A nanobody on a PepSY-like domain: learning an interface mutation by mutation

A lysine that lies near a glutamate is the most distinctive feature of this site: two opposite charges on a surface otherwise rich in tyrosine, valine and isoleucine. The target is a beta-lactamase-inhibitor-like, PepSY-like domain-containing protein from Chitinophagaceae, and the binder is a nanobody. Both structures and verdicts here are computed; no change in binding was measured.

Target sequence: MKKVIAILTAAVIATSTYAFSPSGTFSPFDPNEKVLKAFNETFSTATEVRWEEFPKYFAVSFVSGGIRSKVNYDKEGNMISSLRYYNPQLLPLYILNKVSQENPKKKLFGVTEVTVGGNIAYYIKLEDNNCWYTVKVDGDGNTQTVEKYKKV
Starting nanobody: QVQLVESVGGLVQPGDSLRLSCAASGPDFSIYVIAWFRQVPGKEREFVSHINVFDITDYADSVEGRFTISRDSAKRTVYLQMNTLAPEDTAAYYCAATLNWLYGEYVPEDFASWGQGTLVTVSS

A model of the two together, with the target as the first chain:
Amino acid sequence: MKKVIAILTAAVIATSTYAFSPSGTFSPFDPNEKVLKAFNETFSTATEVRWEEFPKYFAVSFVSGGIRSKVNYDKEGNMISSLRYYNPQLLPLYILNKVSQENPKKKLFGVTEVTVGGNIAYYIKLEDNNCWYTVKVDGDGNTQTVEKYKKV
Amino acid sequence: QVQLVESVGGLVQPGDSLRLSCAASGPDFSIYVIAWFRQVPGKEREFVSHINVFDITDYADSVEGRFTISRDSAKRTVYLQMNTLAPEDTAAYYCAATLNWLYGEYVPEDFASWGQGTLVTVSS
């Protein structure tokens, strides 16, 4: 159902932005100057910016170019990892085509893109009448169904 | 929203093996970092091992070569295979989950979601 799809998408976004840590700290202002400079130079048009401080890094959640994003910076301003949520139409076209052809009776409805250092993966959300699926595509383009849930 | 449940631990003899599991409920299991920590009474929780979104693993020096972490995404479960157990491995073992992907060792403060813990006792 359309409401179920929207709820599932929102749940994924809410889960990814909910950094509940007993020791996570609220950033009273901004991160340190190095991190703030690195962020502003790369994401100058970001909106909805929210910082969290952790012992060895800062996490920032934001919207840029219509894409909901999260980035972790070490305290020297180097990007450690990133998370982006977007519609399948923004996938590299080869990946979109391959996943669609391998899943002809399923609808693609969401993408979670993950990077850690130099490694990237795409987690693509698919559904049919009975189930939700997650297909992982690694940096080499290899696909694997990694999650399957029955619909309620 | 993520719930984590550890398997039952146990009482074992030195040199024995034991396999712990951590089952996660909810969607998106495959993108979490899952880590194991352990705690001896009177001490802080210490890092044991983690597995990240790319199935890249890391281990504390004290367990490297003896413990192996792995993930079964179809079962939404992470395993800790503990071999060659010694009395110093006696602790409460906790699994934890985060969407904050890092290189290197994690500390307890990096994690928002925790299991209830399970006791592993290696007799002396």

Numbering simply counts along each chain, not by an antibody scheme. The charged pair is the target's Lys125 and Glu147. In the starting model, the binder's CDR1 lies here, with Asp28 forming a salt bridge to Lys125 while sitting uncomfortably close to Glu147. Phe54 in CDR2 packs on target residues Val114 through Val116 and Asn119 through Ala121. In CDR3, Asn100 hydrogen-bonds to Tyr57 and Lys70, Trp101 covers Ser81, Leu83, Val114 and Val116, and Leu102 rests on Tyr57 and Ile80. This nanobody is the first template. Each mutant is compared with the current template and replaces it only if predicted to be better.

Checked Asp28→Val + Asn100→Leu + Glu109→Ala in silico; the mutant looks like a large binder downgrade, so the template stays. Asp28 bridges to Lys125, Asn100 hydrogen-bonds to Tyr57 and Lys70, and Glu109, also in CDR3, packs on Pro55. The mutant's placement is too uncertain to read new contacts. A likely reason is that Val28 and Leu100 cannot replace the lost polar interactions.

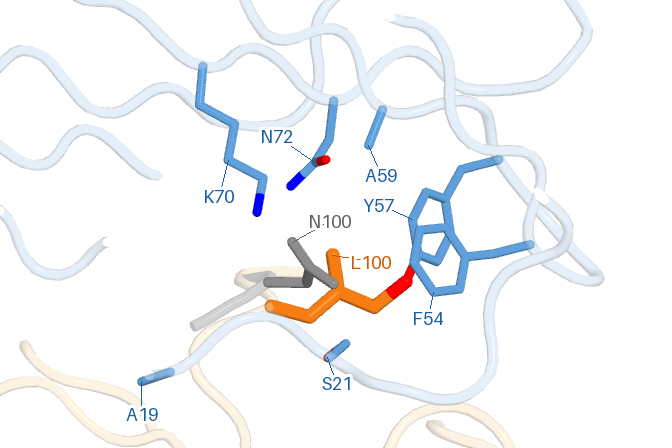
Asn100→Leu in close-up, with the old side chain gray, the new one orange and target residues, including Tyr57, Lys70 and Asn72, blue. Only one of the repeated predictions is pictured each time, with dashes for its possible hydrogen bonds; the text counts only contacts that most of the models share.

Tyr103→Leu + Asp110→Ser + Ser113→Ala, compared with the template, is predicted to reduce affinity greatly, and is not carried forward. All three sit in CDR3. The Tyr103 side chain hydrogen-bonds to the backbone of Val116 and packs on Val116 and Gly117; Asp110 only grazes Phe54, Pro55 and Tyr57, and Ser113 has no lasting target contact. The new interface is unresolved, but Leu103 cannot make the tyrosine's side-chain hydrogen bond, which may contribute.

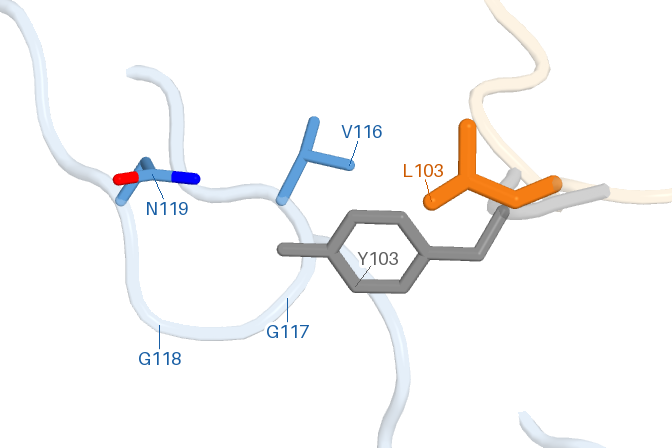
Tyr103→Leu beside target residues Val116, Gly117, Gly118 and Asn119.

In silico, the affinity of the Val53→Leu + Ile56→His + Leu99→Pro mutant declines sharply relative to the template, which is kept. In CDR2, Val53 packs on Val114 and Tyr123 and its backbone hydrogen-bonds to Tyr123 and Lys136, while Ile56 lightly touches Asn119. Leu99, in CDR3, does not steadily touch the target. No reliable pose shows what replaces these contacts; proline's rigidity may disturb the loop.

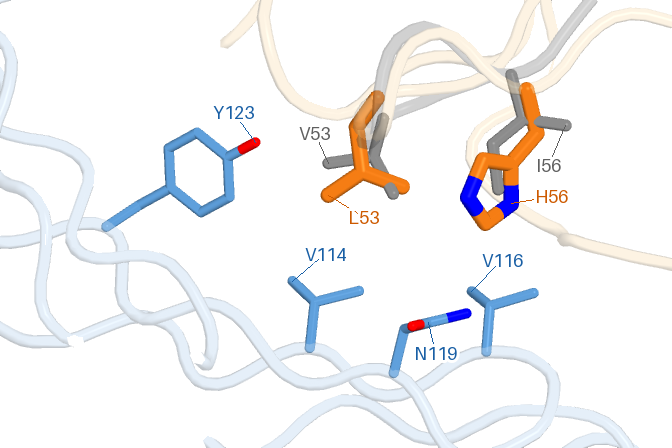
Val53→Leu and Ile56→His near target residues Val114, Val116, Asn119 and Tyr123.

Asn100→Asp + Trp101→Ile + Ser113→Asp probably impairs binding, by a plain margin in the prediction, and the template is unchanged. Asn100 holds Tyr57 and Lys70; Trp101 packs on Ser81, Leu83, Val114 and Val116, and its backbone hydrogen-bonds to Ser81. Position 113 again starts without a steady contact. The mutant's pose cannot be trusted, and the old contacts don't settle the cause: a negative Asp100 might even be expected to suit Lys70.

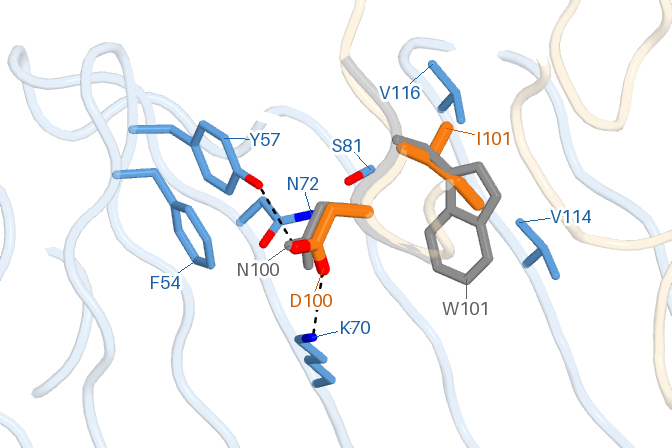
Trp101→Ile and Asn100→Asp, with target residues including Tyr57, Lys70, Ser81, Val114 and Val116.

Binding-wise, the Tyr32→Asp + Val53→Ala + Leu102→Arg mutant is predicted to be badly impaired, so it is set aside. Tyr32, in CDR1, has no steady target contact. Val53 supplies packing on Val114 and Tyr123, and Leu102 packs on Tyr57 and Ile80. The new contacts are unclear, but placing a charged arginine where a nonpolar side chain rests on Tyr57 and Ile80 is a plausible handicap.

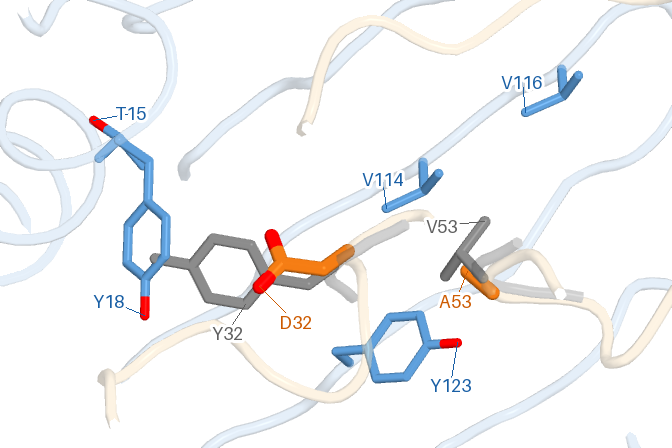
Val53→Ala and Tyr32→Asp near target residues Val114, Val116 and Tyr123.

Checked Tyr32→Asn + Asn100→Ser + Glu109→His in silico; this looks like a large binder downgrade, and the template remains. Tyr32 does not hold the target directly, Asn100 hydrogen-bonds to Tyr57 and Lys70, and Glu109 packs on Pro55. The model does not settle on a dependable arrangement. Serine is shorter than asparagine, so it may fail to serve both Tyr57 and Lys70.

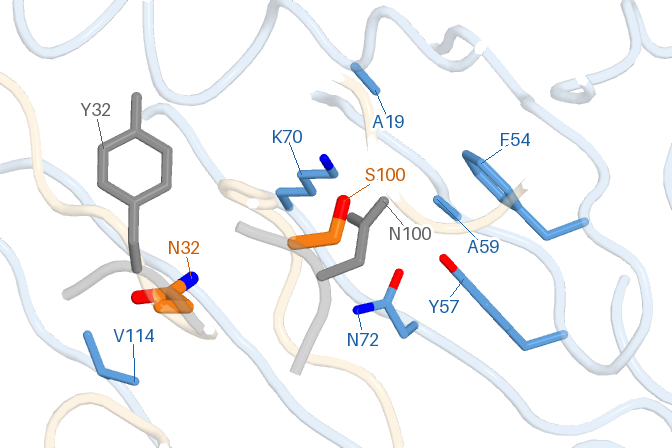
Asn100→Ser and Tyr32→Asn, the mutant laid onto the earlier pose, with target residues including Tyr57, Lys70 and Asn72.

Gly26→Leu + Asp28→Thr + Phe29→Tyr, compared with the template, is predicted to reduce affinity greatly; none of it is kept. These are CDR1 neighbors. The backbones of Gly26 and Phe29 hydrogen-bond to Tyr149 and Glu147 respectively, while Asp28 bridges to Lys125. The mutant's contacts remain unknown. Uncharged Thr28 cannot form that salt bridge, a probable part of the loss.

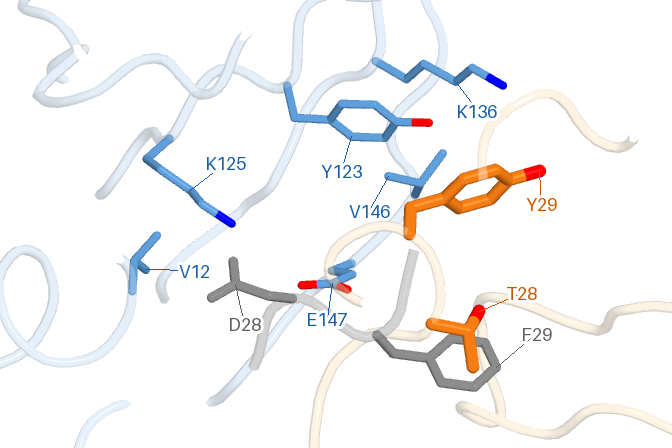
Phe29→Tyr and Asp28→Thr, the mutant laid onto the earlier pose, near target residues Tyr123, Lys125, Lys136 and Glu147.

In silico, the affinity of the Gly26→Thr + Asp28→Glu + Trp101→Gln mutant improves greatly over the template, and all three mutations are carried forward. Yet the visible interface shrinks. Thr26 and Glu28 have no steady contacts, so the links to Tyr149, Lys125 and Glu147 at those positions vanish. Gln101 keeps its backbone hydrogen bond to Ser81 but packs only on Val116. Backbone hydrogen bonds from Phe29 to Glu147 and from Val53 to Lys136 also go. The contacts do not explain the gain.

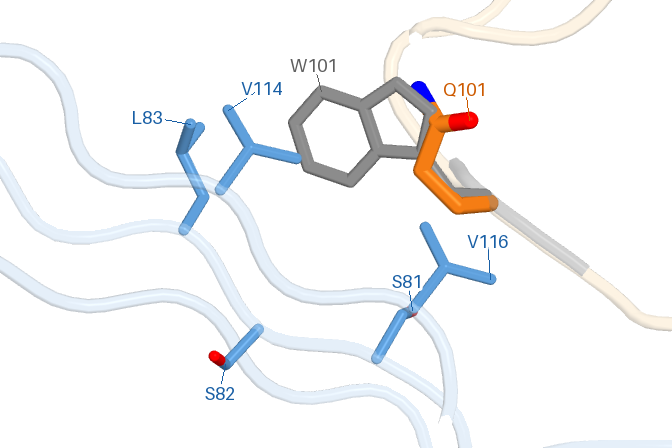
Trp101→Gln near target residues Ser81, Leu83, Val114 and Val116.

Ile31→Gln + Val53→Tyr + Leu102→Tyr probably impairs binding, with a large predicted loss, and the new template stands. Ile31, in CDR1, and Val53 both pack on Val114 and Tyr123; Val53's backbone also hydrogen-bonds to Tyr123. Leu102 now packs on Tyr57. The replacement contacts cannot be read with confidence. Polar Gln31 may suit the nonpolar side chain of Val114 less well than isoleucine does.

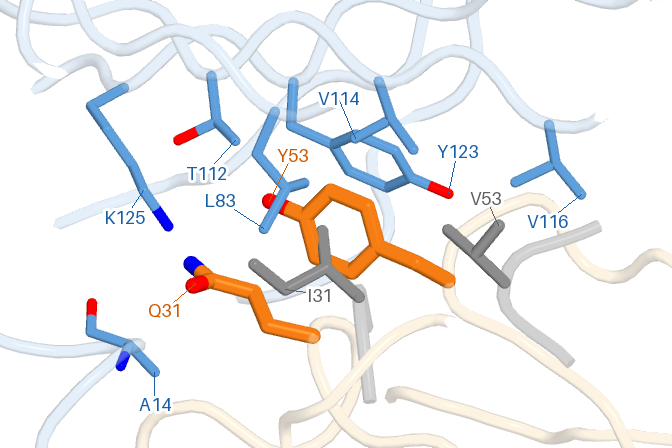
Val53→Tyr and Ile31→Gln near target residues Thr112, Val114, Val116 and Tyr123.

Binding-wise, the Ser30→Leu + Asn100→Val + Leu102→Trp mutant is predicted to be badly impaired, and the template holds. Here the pose is readable, though shifted. Leu30 packs on Tyr123, Val146 and Glu147 but loses Ser30's hydrogen bond to Glu147. Val100 still packs on Tyr57 and Asn72 without the hydrogen bonds to Tyr57 and Lys70. Trp102 spreads over Lys56, Tyr57, Asp74 and Ile80, and the binder's framework Arg76 gains a salt bridge with Glu147. The added packing apparently does not repay the lost polar contacts.

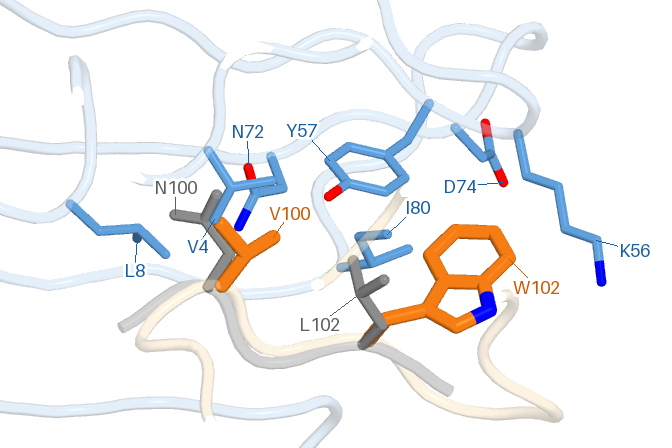
Asn100→Val and Leu102→Trp near target residues Lys56, Tyr57, Asn72, Asp74 and Ile80.

Checked Ile56→Ala + Tyr103→Asn + Asp110→Trp in silico; the mutant looks like a binder downgrade and is dropped. Ile56 had only a faint touch on Asn119, and Ala56 has no steady contact. Tyr103, which packs on Ile80 and Gly117 in this template, becomes an asparagine that scarcely meets Phe109. Trp110 packs on Trp132, with a backbone hydrogen bond to Tyr149. The whole pose differs, perhaps because large, aromatic Trp110 favors another surface.

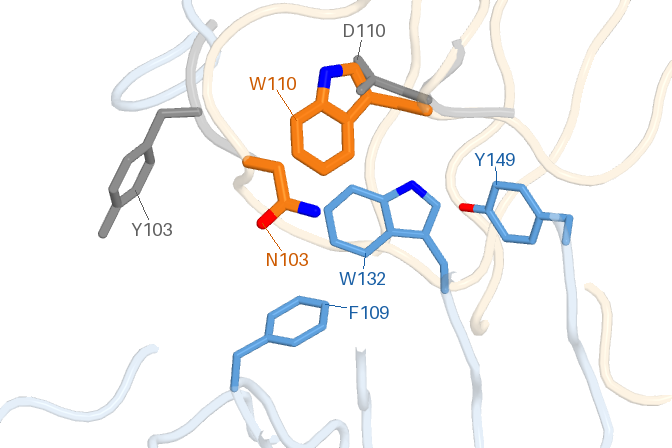
Asp110→Trp and Tyr103→Asn, the old binder laid onto the new pose, near target residues Phe109, Trp132 and Tyr149.

Leu102→Tyr + Tyr103→Gln + Asp110→Glu, compared with the template, is predicted to reduce affinity greatly, so the template persists. Tyr102 adds Lys56 and Ile80 to its packing on Tyr57, and Glu110 packs on Phe54 and Tyr57. Pro27 gains packing on Tyr149, Phe29 a backbone hydrogen bond to Glu147, and Gln101 packing on Val114. Against this, Gln103 loses the contacts with Ile80 and Gly117, and Ile31 leaves Val114. Losing the aromatic ring at 103 may outweigh the additions.

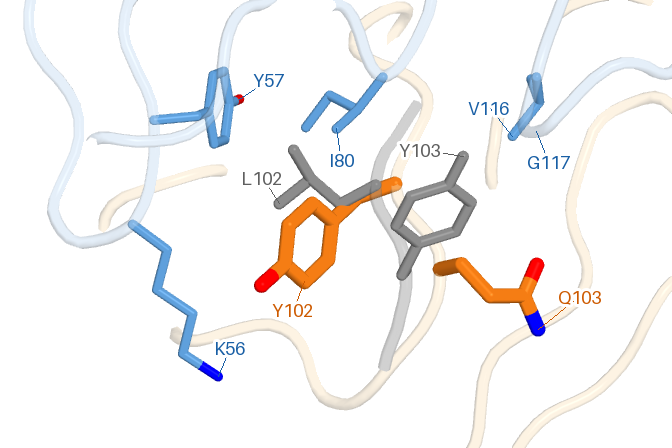
Leu102→Tyr and Tyr103→Gln near target residues Lys56, Tyr57, Ile80, Val116 and Gly117.

In silico, the affinity of the Phe29→Pro + Ile31→Leu + Leu102→Ile mutant improves over the template, and the trio is carried forward. Pro29 packs on Glu147, which Phe29 hardly touched. Leu31 keeps Val114 and Tyr123 and adds Thr112; Ile102 keeps Tyr57 and regains Ile80. The pose shifts, bringing backbone hydrogen bonds from Thr26 and Pro27 to Tyr149 and packing of Glu28 on Lys125. Broader contact by nonpolar side chains may help, though no single mutation can claim the gain.

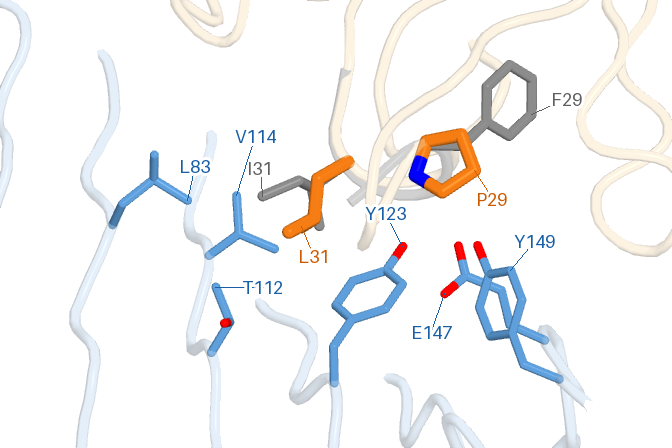
Ile31→Leu and Phe29→Pro near target residues Thr112, Val114, Tyr123, Glu147 and Tyr149.

Pro29→His + Glu109→Tyr probably makes little difference to binding, according to the prediction, and is not adopted. His29 only brushes Glu147, where Pro29 packs. Tyr109 retains Pro55 and adds Phe54, while Pro27 gains packing on Tyr149. The modest gains and the weaker contact at 29 may offset each other.

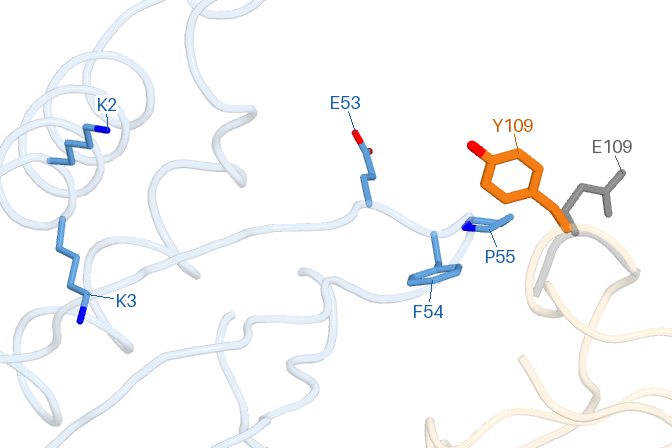
Glu109→Tyr near target residues Glu53, Phe54 and Pro55.

Binding-wise, the Ser30→Lys + Asp110→Asn + Phe111→Ile mutant is predicted to be badly impaired, leaving the template in place. Ser30 hydrogen-bonds to Glu147, Asp110 grazes Phe54, Pro55 and Tyr57, and Phe111, in CDR3, has no steady target contact. The new placement is unreliable. Since Lys30 carries a charge opposite to Glu147's, the known contacts do not explain so large a loss.

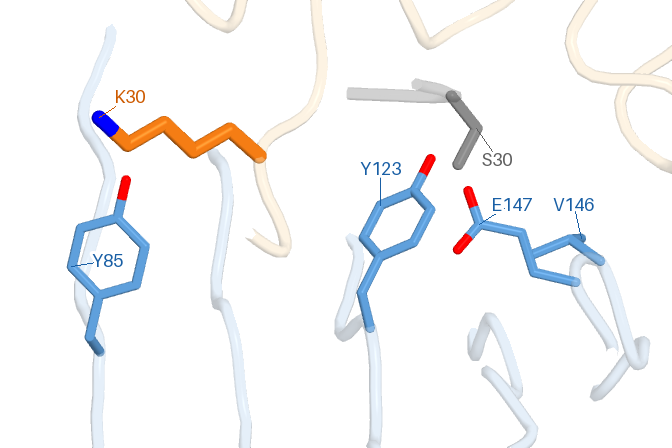
Ser30→Lys, the mutant laid onto the earlier pose, near target residues Tyr123, Val146 and Glu147.

Checked Val53→Ile + Ile102→Thr + Pro108→Arg in silico; this looks like a large binder downgrade, and the template stays. Ile53 preserves packing on Val114 and Tyr123 and adds a backbone hydrogen bond to Lys136. Thr102 keeps Tyr57 but loses Ile80; position 108, in CDR3, lacks a steady contact before and after. Gln101 gains a backbone hydrogen bond to Asn72, while Asn100 loses packing there and Glu105 loses its backbone hydrogen bond to Lys56. More polar Thr102 may be a poorer partner for Ile80.

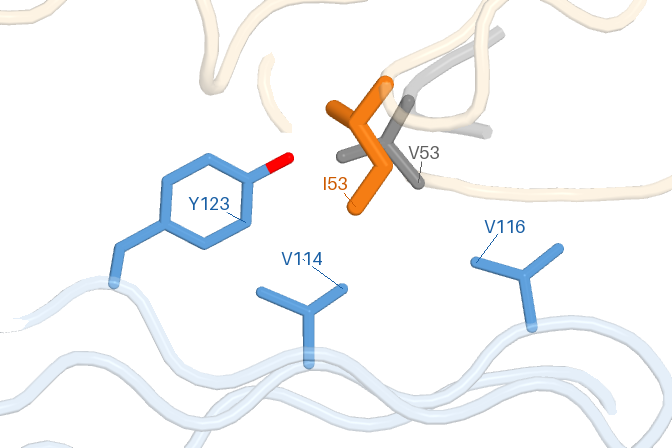
Val53→Ile near target residues Val114, Val116 and Tyr123.

Glu28→Asp + Ile102→Pro, compared with the template, is predicted to reduce affinity greatly and is not kept. Glu28 packs on and bridges to Lys125, while Ile102 packs on Tyr57 and Ile80. The mutant yields no dependable contacts. Asp28 retains the negative charge but is shorter, so its reach to Lys125 may suffer; Pro102 could equally be responsible.

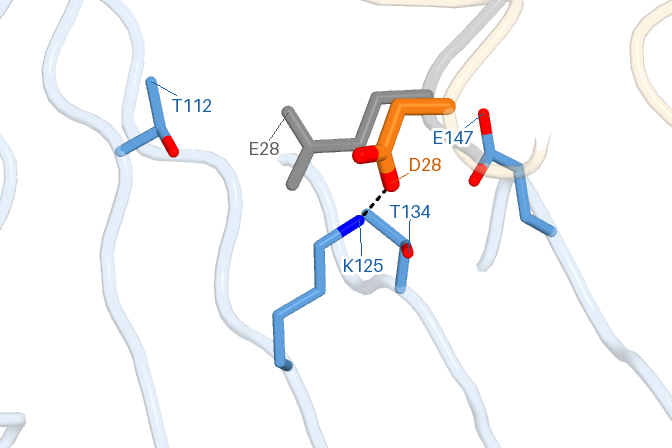
Glu28→Asp near target residues Thr112, Lys125, Thr134 and Glu147.

In silico, the affinity of the Pro27→His + Ser30→Tyr mutant improves over the template, and both mutations are carried forward. Tyr30 packs on Tyr123 and Glu147 and hydrogen-bonds to Lys125 and Glu147, where Ser30 only hydrogen-bonds to Glu147. His27 has no steady contact, and Pro27's backbone hydrogen bond to Tyr149 is lost. As the pose shifts, Arg76 gains a salt bridge with Glu147, but Thr26 loses its backbone hydrogen bond to Tyr149, Pro29 its packing on Glu147 and Val53 its packing on Tyr123. A larger side chain that is both aromatic and polar plausibly suits this spot.

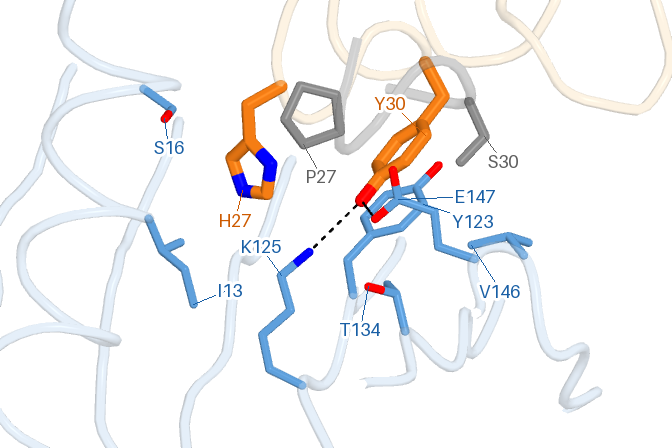
Ser30→Tyr and Pro27→His near target residues Tyr123, Lys125, Val146 and Glu147.

This His27, Tyr30 mutant is the overall best, with predicted affinity far better than that of the starting nanobody.

Final nanobody: QVQLVESVGGLVQPGDSLRLSCAASTHEPYLYVIAWFRQVPGKEREFVSHINVFDITDYADSVEGRFTISRDSAKRTVYLQMNTLAPEDTAAYYCAATLNQIYGEYVPEDFASWGQGTLVTVSS

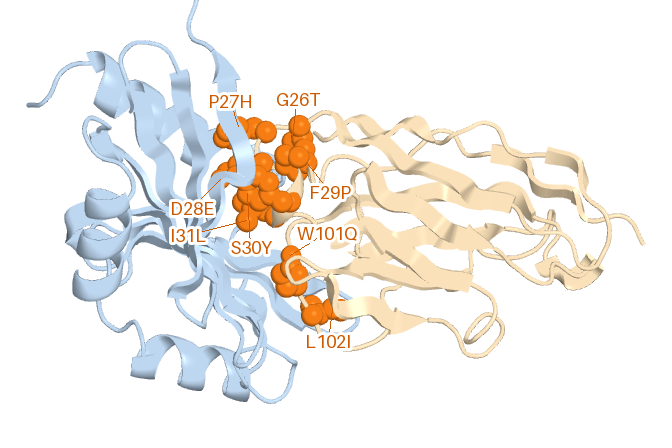
The whole final complex, with the target pale blue, the binder pale orange and the side chains that differ from the start shown as orange spheres.

What does this target want from a binder? The predictions favor a negative charge at 28 facing Lys125, with glutamate in the best design; Val and Thr appear only in losing mutants, as does the return to Asp. At 30, Tyr engages both Lys125 and Glu147, whereas Leu and Lys accompany losses. Leu suits 31, and polar Gln there does not fare well.

In CDR3, keeping Asn100 for Tyr57 and Lys70 looks prudent: Leu, Asp, Ser and Val all occur in worse mutants. Position 102 favors a compact nonpolar side chain, Ile in the best design, over Arg, Tyr, Trp, Thr or Pro. Gln at 101 accompanies the largest gain, though its contacts do not say why. Tyr103 and Asp110 are best left alone, as is Val53 in CDR2, where even similar Ile and Leu appear in losing mutants. Phe54 was never varied, but its broad packing argues for keeping it. Position 109 seems more tolerant, since Tyr there accompanies an even result.

These lessons keep their doubt, because every mutant combines mutations and none isolates a single one. The safest reading is to preserve the polar anchors, match charge to Lys125 and Glu147, keep nonpolar side chains against Tyr57, Ile80 and Val114, and not assume that more contacts mean a better predicted binder.